Biochemist: The target is a tetratricopeptide repeat protein from Gammaproteobacteria.

Target sequence: MNAIRQLCIIVLIAATTAGWAYADGTEPQASTVLGPRNPNLSDGASELLAGNAEEGIRLTKLGLAVAVGQRERQAGLGNICAGYVMLGQYETALEFCNTALSENERNWRALCNRALIYLKTDRFEASEADLIKGEEIAPNASALKEVRGMFMDATQPVTPNIVIDDRRGGREKDES

Starting minibinder: SDEEEEEAKEELKKKVREEVKKAKEKGIDIGIPPILIAIGNLLLIETDDDDDEELEEDLAEIVKEVLKE

Here is the predicted structure of the unmutated complex.
């Protein structure tokens, strides 16, 4: 199962770089006839990575309309949310992240995006609530660490960084 | 096979680097977190393995490398 699914991803990506190689009929198992299971979801995600948020959203909405199962639906809703975050359209993004979470409250990726939305709209208590829940579910996720860092930068006083301490003997101010 | 799987993971890493580099070169400031989430959702779409945490984190490091340079 996993190897076949990962081979489908592999073949899709390789096809964008070596199309003639697929003509020999040795295409991987699941992708010989179908390609990626939901190509508009996959292409939409790729457009987001390239910074083309409007096109990424458009394709992802097309893929969402024919999504099969909750994994595709959650990924589609989450990526539309992410795309609107990239555009700075936070109220629209919030609608899609809220829909994803109403259908799967443990979708930590949607929690991460919603925490970012709340942070960008100065709703700090709501932002941290989503961070805490996401960190409970996926404590090692880099995306959550990035948003947590942004949250701390925005809500906590900037301490003098590590640079100040070796000079502590010459600096007598007690910052209280 | 395992060898084909590892080659495909390396090809995916190359593609992610190329796409994110395009965004950076265009001067598009889209922020790191939504890109990392899009990668995670892409992996969700393309695999049934919720535990490919290592690949997702490898891709996350690539994104941070490109965008923070």
């Amino acid at each position: 199962m996993n190897a076949i699914r990962q081979l489908c991803i592999i073949v899709l990506i390789a096809a964008t770089t070596a199309g003639w190689a697929y003509a020999d009929g040795t295409e991987p198992q699941a992708s010989t006839v179908l390609g990626p299971r939901n190509p508009n979801l996959s292409d939409g995600a790729s457009e987001l990575l390239a910074g083309n948020a409007e096109e990424g959203i458009r394709l992802t909405k097309l893929g969402l309309a024919v999504a099969v199962g909750q994994r595709e639906r959650q990924a589609g809703l989450g990526n539309i949310c992410a795309g609107y975050v990239m555009l700075g359209q936070y109220e629209t993004a919030l609608e899609f992240c809220n829909t994803a979470l109403s259908e799967n409250e443990r979708n930590w990726r949607a929690l991460c995006n919603r925490a970012l939305i709340y942070l960008k709209t100065d709703r700090f208590e709501a932002s941290e609530a989503d961070l805490i829940k996401g960190e409970e579910i996926a404590p090692n996720a880099s995306a959550l660490k990035e948003v947590r860092g942004m949250f701390m930068d925005a809500t906590q006083p900037v301490t003098p960084n590590i640079v100040i301490d070796d000079r502590r003997g010459g600096r007598e101010k007690d910052e209280s | 096979s395992d060898e084909e799987e590892e080659e495909a993971k390396e090809e995916l890493k190359k593609k992610v680097r190329e796409e994110v580099k395009k965004a950076k070169e265009k001067g598009i400031d889209i922020g790191i977190p939504p890109i990392l989430i899009a990668i995670g959702n892409l992996l969700l779409i393309e695999t049934d393995d919720d535990d490919d945490e290592e690949l997702e984190e490898d891709l996350a490091e690539i994104v941070k490398e490109v965008l923070k340079e």

Structural biologist: All structures and binding outcomes here are computed predictions, with nothing measured experimentally.

Biochemist: The first design puts p.Glu11Lys and p.Asp49Asn into the binder. What do the original residues touch, and what happens?

Structural biologist: Glu11 has no lasting contact, and loop residue Asp49 only grazes target Arg71. The swaps are predicted to be tolerated, without gain, so the start remains our reference, the best design so far. Lys11 finds no partner and Asn49 still grazes Arg71, suggesting that neither charge matters much.

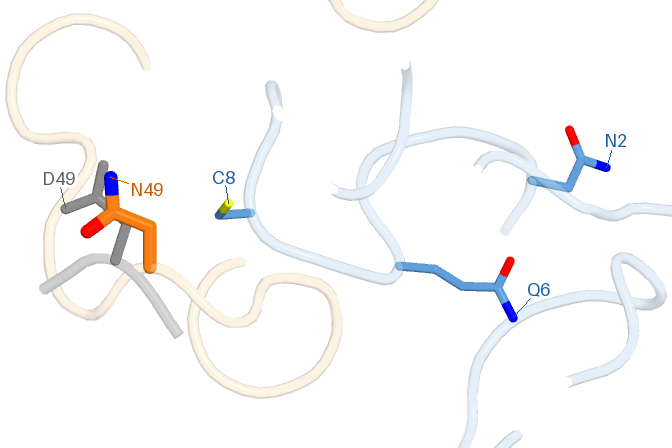
The p.Asp49Asn swap, with the old side chain gray, the new one orange, and target Asn2, Gln6 and Cys8 blue. Each close-up shows one of several predicted models, with close polar atoms joined by dashes; some don't hold up in repeat predictions, and the text doesn't count them.

Biochemist: What about p.Ile37Thr and p.Ala38Ile, in helix 2?

Structural biologist: Ile37 lies against target Arg109, Cys112, Asn113 and Ala143, and Ala38 against target Leu48. This design is predicted to bind better and becomes the reference. Thr37 gives up Ala143 but adds a hydrogen bond to Asn113, while Ile38 reaches target Ala45, Leu48, Leu49, Asn79 and Ala82. A hydroxyl may suit the polar patch, and isoleucine probably fills space alanine leaves empty, but their contributions can't be separated.

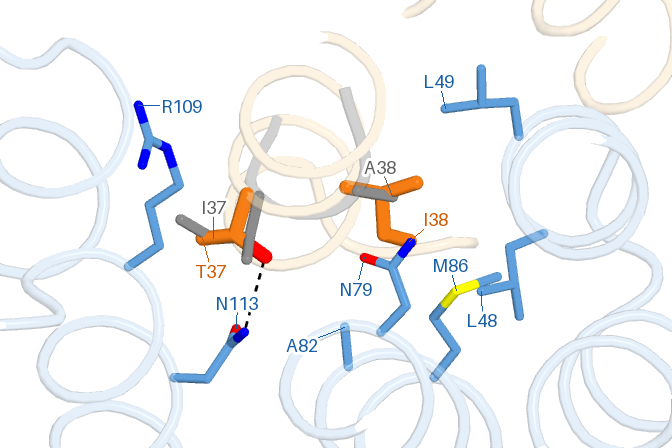
The p.Ile37Thr and p.Ala38Ile swaps with target Leu48, Leu49, Asn79, Ala82, Arg109 and Asn113.

Biochemist: Further along that helix, how do p.Leu42Met and p.Leu44Ser fare?

Structural biologist: Leu42 touches target Ala45, and Leu44 rests on target Arg71, with a backbone hydrogen bond to it. The design ranks about level, so the reference stands. Met42 keeps Ala45 and adds target Leu41, whereas Ser44 only skims target Arg71 and Arg109. Gains and losses may cancel.

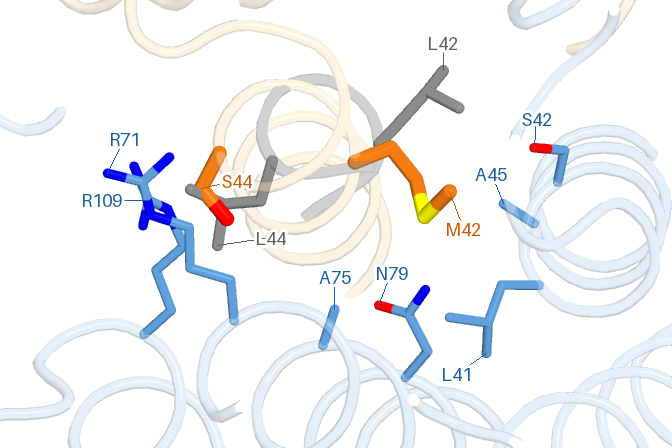
The p.Leu42Met and p.Leu44Ser swaps with target Leu41, Ala45, Arg71 and Arg109.

Biochemist: And p.Ala23Tyr in helix 1, with p.Pro34Leu in helix 2?

Structural biologist: Ala23 touches target Ala50, their backbones hydrogen-bonded, and Pro34 sits on target Ala82, Val85 and Met86. Predicted binding hardly changes, and neither swap is kept. Tyr23 retains the contact without the bond, and Leu34 trades Met86 for target Leu116. The binder shifts, and its Lys26 loses a hydrogen bond to target Asn52. The swaps could be neutral or offset each other.

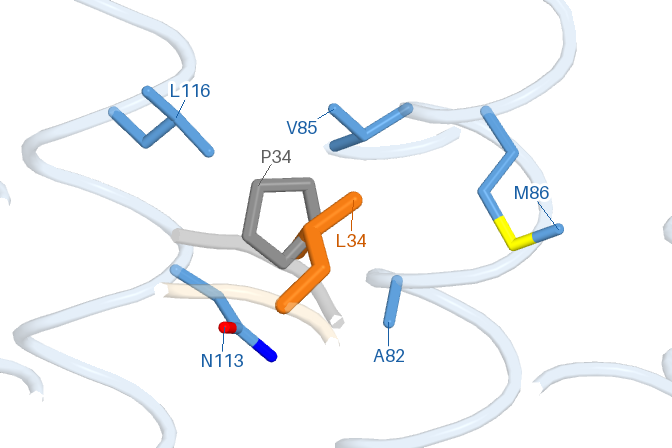
The p.Pro34Leu swap with target Ala82, Val85, Met86 and Leu116.

Biochemist: What comes of neighboring aromatics in helix 2, p.Leu43Phe and p.Leu44Phe?

Structural biologist: Leu43 just brushes target Arg71, which Leu44 holds through packing and its backbone. The pair comes out behind in the prediction and is dropped. Phe43 reaches target Ile4 and Leu7, while Phe44 stays on Arg71 without the hydrogen bond. Accommodating the rings may be what shifts the binder, whose Pro33 and Pro34 lose target Met150 and Ala82, respectively.

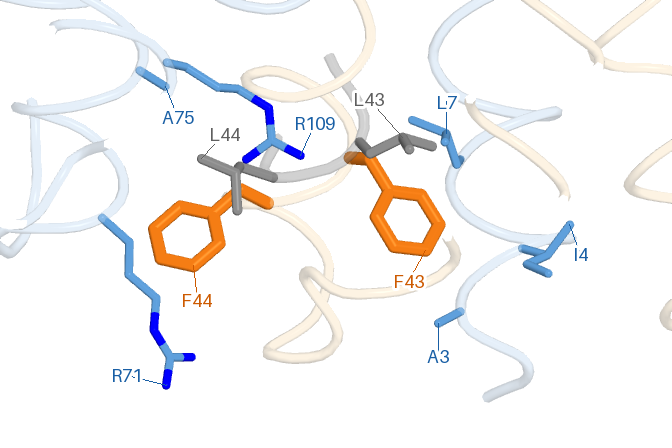
The p.Leu43Phe and p.Leu44Phe swaps with target Ile4, Leu7 and Arg71.

Biochemist: In helix 1, what do p.Ala8Val and p.Glu19Pro do?

Structural biologist: Ala8 has no regular partner, and Glu19 lies against target Ser46 and Leu49. Together the swaps are predicted to diminish binding, so the reference stays. In a shifted pose, Val8 meets target Ile10, Pro19 meets target Leu49 and Gly51, and binder Lys22 and Ala23 leave target Ala50. Proline lacks the backbone hydrogen a helix uses, so it may distort this stretch.

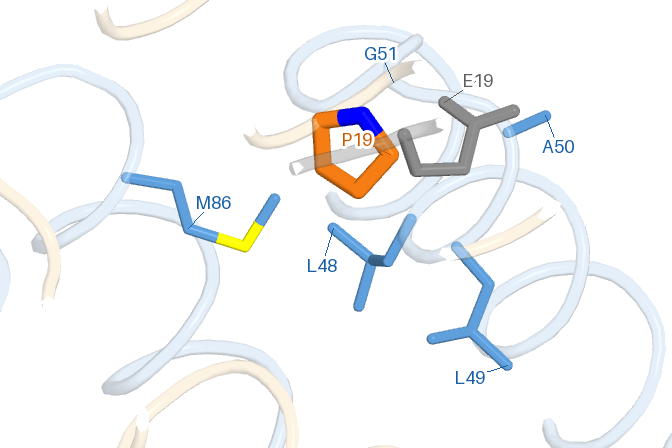
The p.Glu19Pro swap with target Leu49, Ala50 and Gly51, the old binder overlaid on the new pose.

Biochemist: How about p.Ile38Glu with p.Asn41Thr, in helix 2?

Structural biologist: Ile38 occupies the patch around target Leu48, Leu49 and Ala82. Asn41 touches target Ala75 and hydrogen-bonds to target Asn79. This design is predicted to bind far worse and is discarded. Its placement is too uncertain to describe new contacts. Burying a charge among nonpolar side chains is probably costly, and threonine may not reach Asn79, but either swap could be responsible.

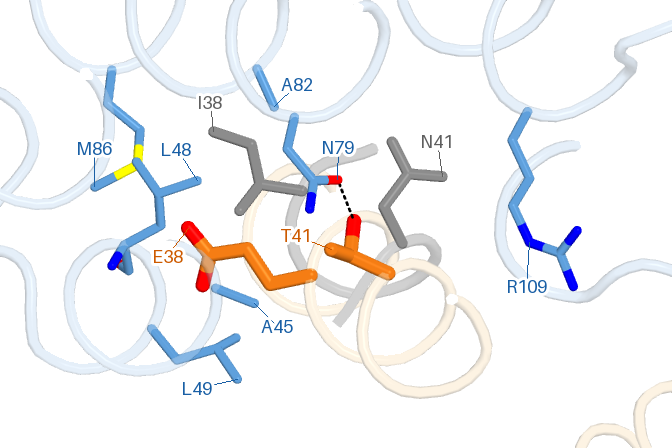
The p.Ile38Glu and p.Asn41Thr swaps with target Leu48, Leu49, Asn79 and Ala82.

Biochemist: What happens with p.Ile28Asn and p.Glu46Asn?

Structural biologist: Ile28, in a loop, rests on target Gly51, and Glu46, ending helix 2, hydrogen-bonds to target Ser42. The ranking is essentially unchanged, and we keep the reference. The pose moves, leaving Asn28 only glancing off Gly51, and Asn46 off target Leu7, Ile10 and Ser42. Neither original contact seems essential.

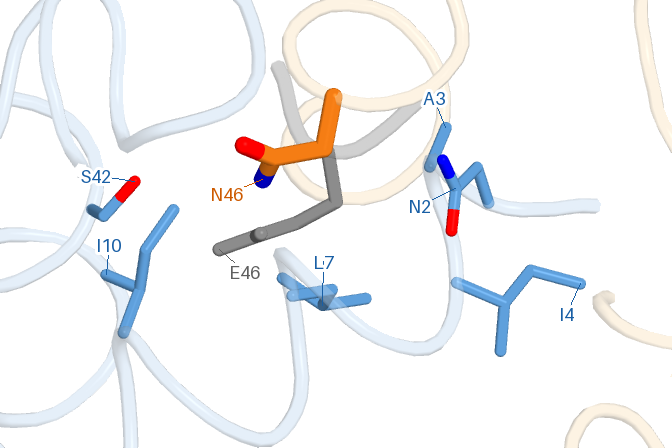
The p.Glu46Asn swap with target Leu7, Ile10 and Ser42.

Biochemist: Suppose p.Pro34Leu comes with p.Ala8Leu?

Structural biologist: Pro34 sits on target Ala82, Val85 and Met86, while Ala8 has no stable contact. This combination is predicted to boost binding, and both swaps enter the reference. Leu34 contacts target Ala82, Val85 and Leu116, while Leu8 remains without a target partner. Leucine may fit that nonpolar surface better, but the earlier design containing Leu34 only draws level, so Leu8 could contribute indirectly.

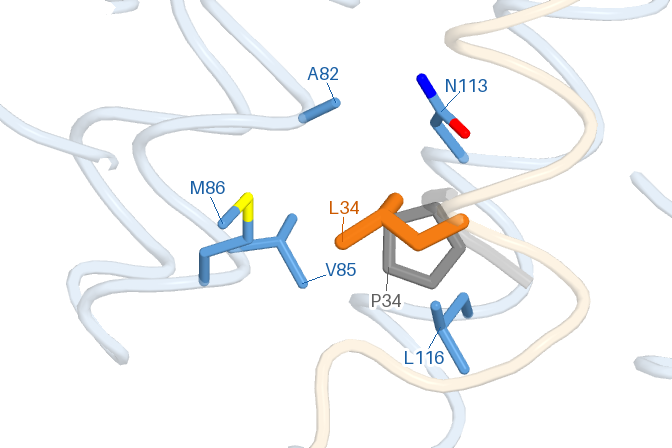
The p.Pro34Leu swap shown with target Ala82, Val85, Met86, Asn113 and Leu116.

Biochemist: Where do p.Glu5Lys and p.Ile32Pro land?

Structural biologist: Glu5, in helix 1, has no persistent contact, and Ile32 touches target Glu146. The design comes out even in the prediction and isn't adopted. Lys5 gains no partner, and Pro32 still touches Glu146. Position 32 begins helix 2, and proline is usually easy to accommodate at a helix's start.

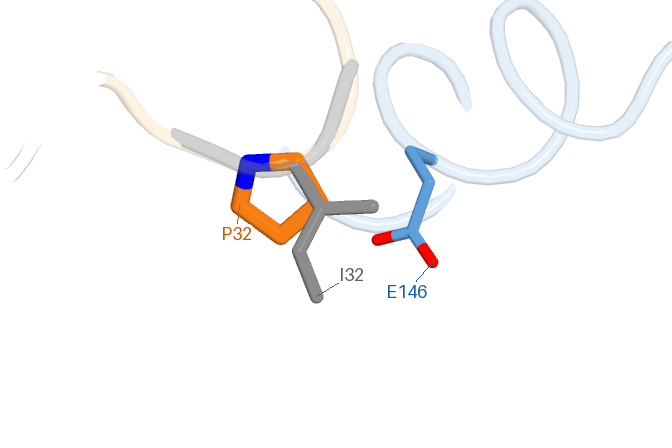
The p.Ile32Pro swap with target Glu146.

Biochemist: And p.Glu19Ile together with p.Leu34Trp?

Structural biologist: Glu19 now lies against target Ser46, Leu49 and Ala50, and Leu34 against target Ala82, Val85 and Leu116. The pair is predicted to be severely damaging, so the reference holds. Ile19 keeps only Leu49, while Trp34 retains leucine's partners and adds target Asn113. Binder Lys22, Lys26 and Ile30 lose their respective contacts with target Ala50, Asn52 and Leu49. Tryptophan may be too bulky, or isoleucine may seat helix 1 poorly.

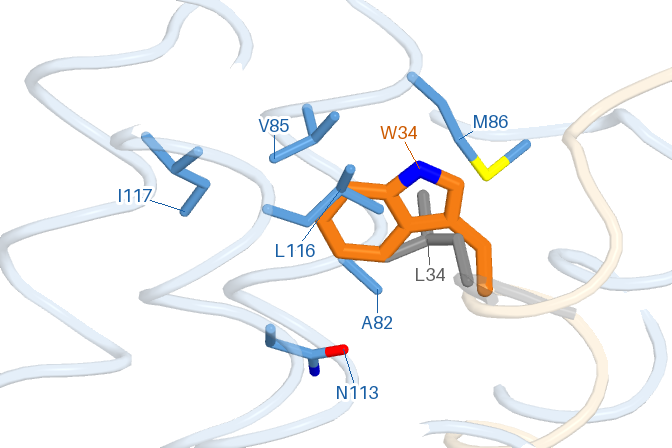
The p.Leu34Trp swap with target Ala82, Val85, Asn113 and Leu116.

Biochemist: What about p.Pro33His and p.Leu43Asp, both in helix 2?

Structural biologist: Pro33 nestles against target Glu146, Val147 and Met150, and Leu43 grazes target Arg71. This design ranks worse and is set aside. His33 exchanges Glu146 for target Leu116, and Asp43 makes no consistent contact. The contacts don't clearly explain the result, though aspartate's low helix propensity could play a part.

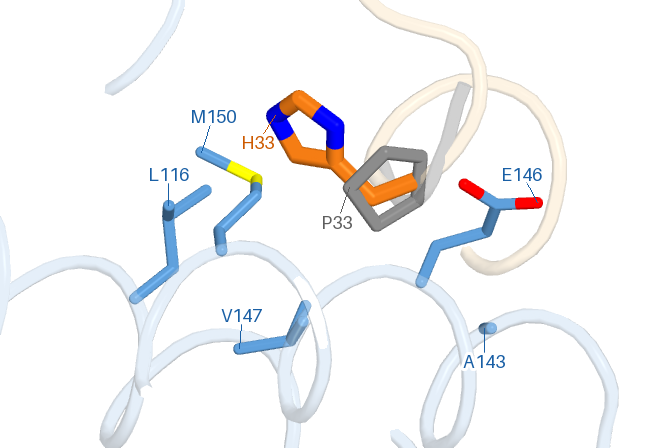
The p.Pro33His swap with target Leu116, Glu146, Val147 and Met150.

Biochemist: How does p.Ala23Phe with p.Thr37Val compare?

Structural biologist: Ala23 touches target Ala50, and Thr37 contacts target Arg109, Cys112 and Asn113, hydrogen-bonding to the last. The design is predicted to bind worse, leaving the reference in place. Val37 keeps those neighbors but cannot form the bond. Phe23 spreads over target Leu49, Ala50, Gly51 and Met86, and the binder shifts. Valine resembles threonine in shape, which hints that the hydroxyl matters, but the new ring could equally be the cause.

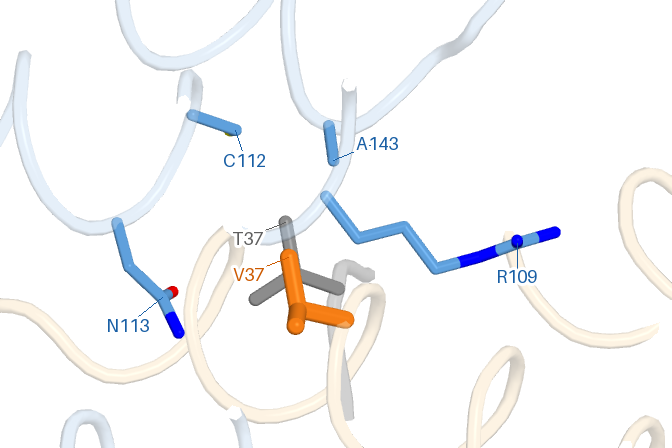
The p.Thr37Val swap with target Arg109, Cys112 and Asn113.

Biochemist: Back in helix 1, what follows from p.Glu11Met and p.Glu19Ser?

Structural biologist: Glu11 has no settled partner, while Glu19 meets target Ser46, Leu49 and Ala50. The swaps are predicted to be tolerated but bring no advance, so they aren't kept. Met11 doesn't engage the target, and Ser19 retains Leu49 and Ala50. Position 19 apparently needs neither length nor charge.

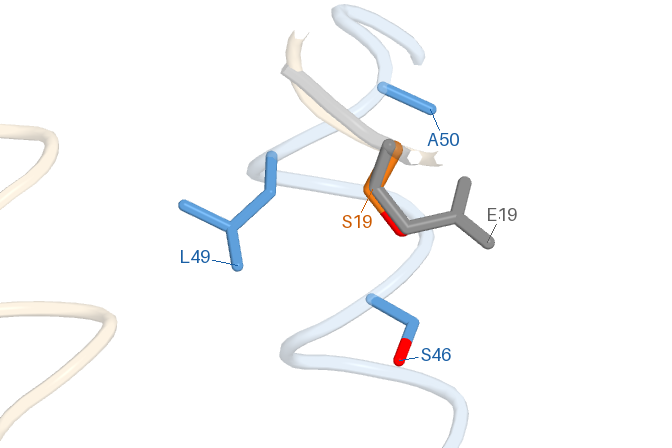
The p.Glu19Ser swap with target Ser46, Leu49 and Ala50.

Biochemist: And p.Glu19Gln with p.Ile35Leu?

Structural biologist: Glu19 has those same partners, and Ile35, in helix 2, scarcely reaches target Leu49. This design ranks alongside the reference, which stays. Gln19 keeps glutamate's contacts and hydrogen-bonds to the side chain and backbone of target Ser46, while Leu35 settles onto Leu49. The bonds may bring little because they replace bonds to water.

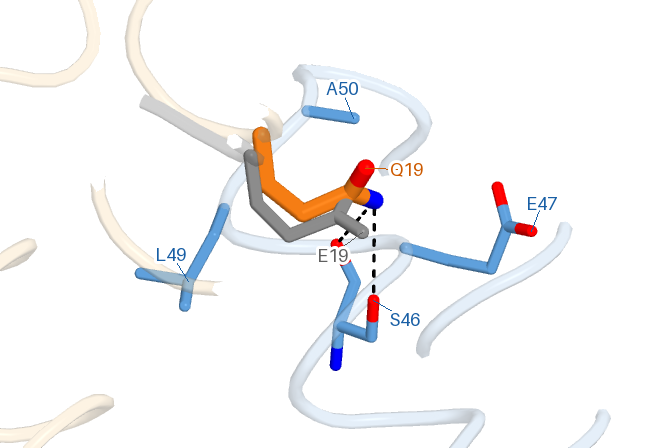
The p.Glu19Gln swap with target Ser46, Glu47, Leu49 and Ala50.

Biochemist: What do p.Asn41Arg and p.Leu42Pro do in helix 2?

Structural biologist: Asn41 touches target Ala75 and hydrogen-bonds to target Asn79, and Leu42 rests on target Ser42 and Ala45. The design comes out behind in the prediction and isn't kept. Arg41 retains Ala75 and bonds to target Asn107 instead, but brings its positive charge near target Arg109. Pro42 has no lasting contact, and the pose shifts. Charge repulsion and a disturbed helix are both plausible causes.

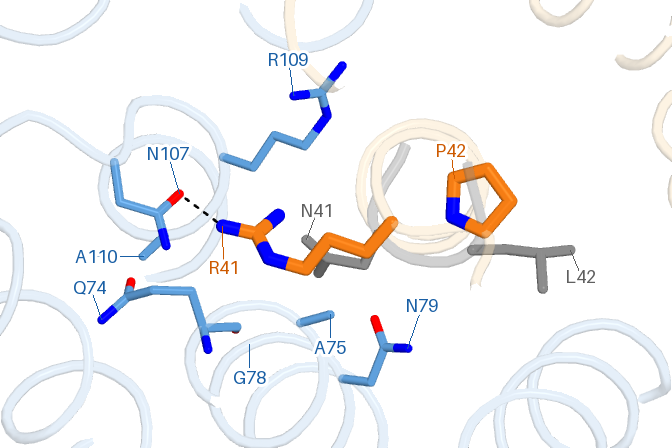
The p.Asn41Arg and p.Leu42Pro swaps with target Ala75, Asn79, Asn107 and Arg109.

Biochemist: Which design is best overall?

Structural biologist: The one carrying p.Ala8Leu, p.Pro34Leu, p.Ile37Thr and p.Ala38Ile. It is predicted to bind far better than the start, with a confidently modelled interface.

Final sequence: SDEEEEELKEELKKKVREEVKKAKEKGIDIGIPLILTIIGNLLLIETDDDDDEELEEDLAEIVKEVLKE

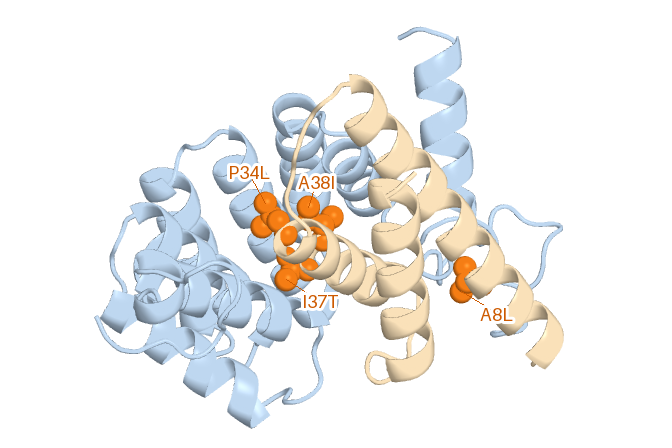
The whole final complex, with the target pale blue, the binder pale orange and side chains that differ from the start as orange spheres.

Biochemist: So what does this target want from a binder?

Structural biologist: The predictions favor an interface centered on helix 2, though paired swaps leave individual contributions uncertain. They favor medium-sized nonpolar side chains at binder positions 34 and 38: leucine against target Ala82, Val85 and Leu116, and isoleucine against target Ala45, Leu48 and Leu49. Beside these, they favor compact, neutral hydrogen-bonding residues, with Thr37 facing target Asn113 and Asn41 facing target Asn79. Around that center, helix 1 covers target Ala50, while binder Asp48, Asp50 and Glu56 form salt bridges with target Arg37, Arg71 and Arg109, respectively.

Binder positions 5, 11 and 49 look permissive, and 19 accepts serine or glutamine. The lower-ranked designs suggest avoiding charge at 38 or 41, tryptophan at 34, histidine at 33, loss of the hydroxyl at 37, aspartate at 43, paired aromatics at 43 and 44, and proline within the helices at 19 or 42.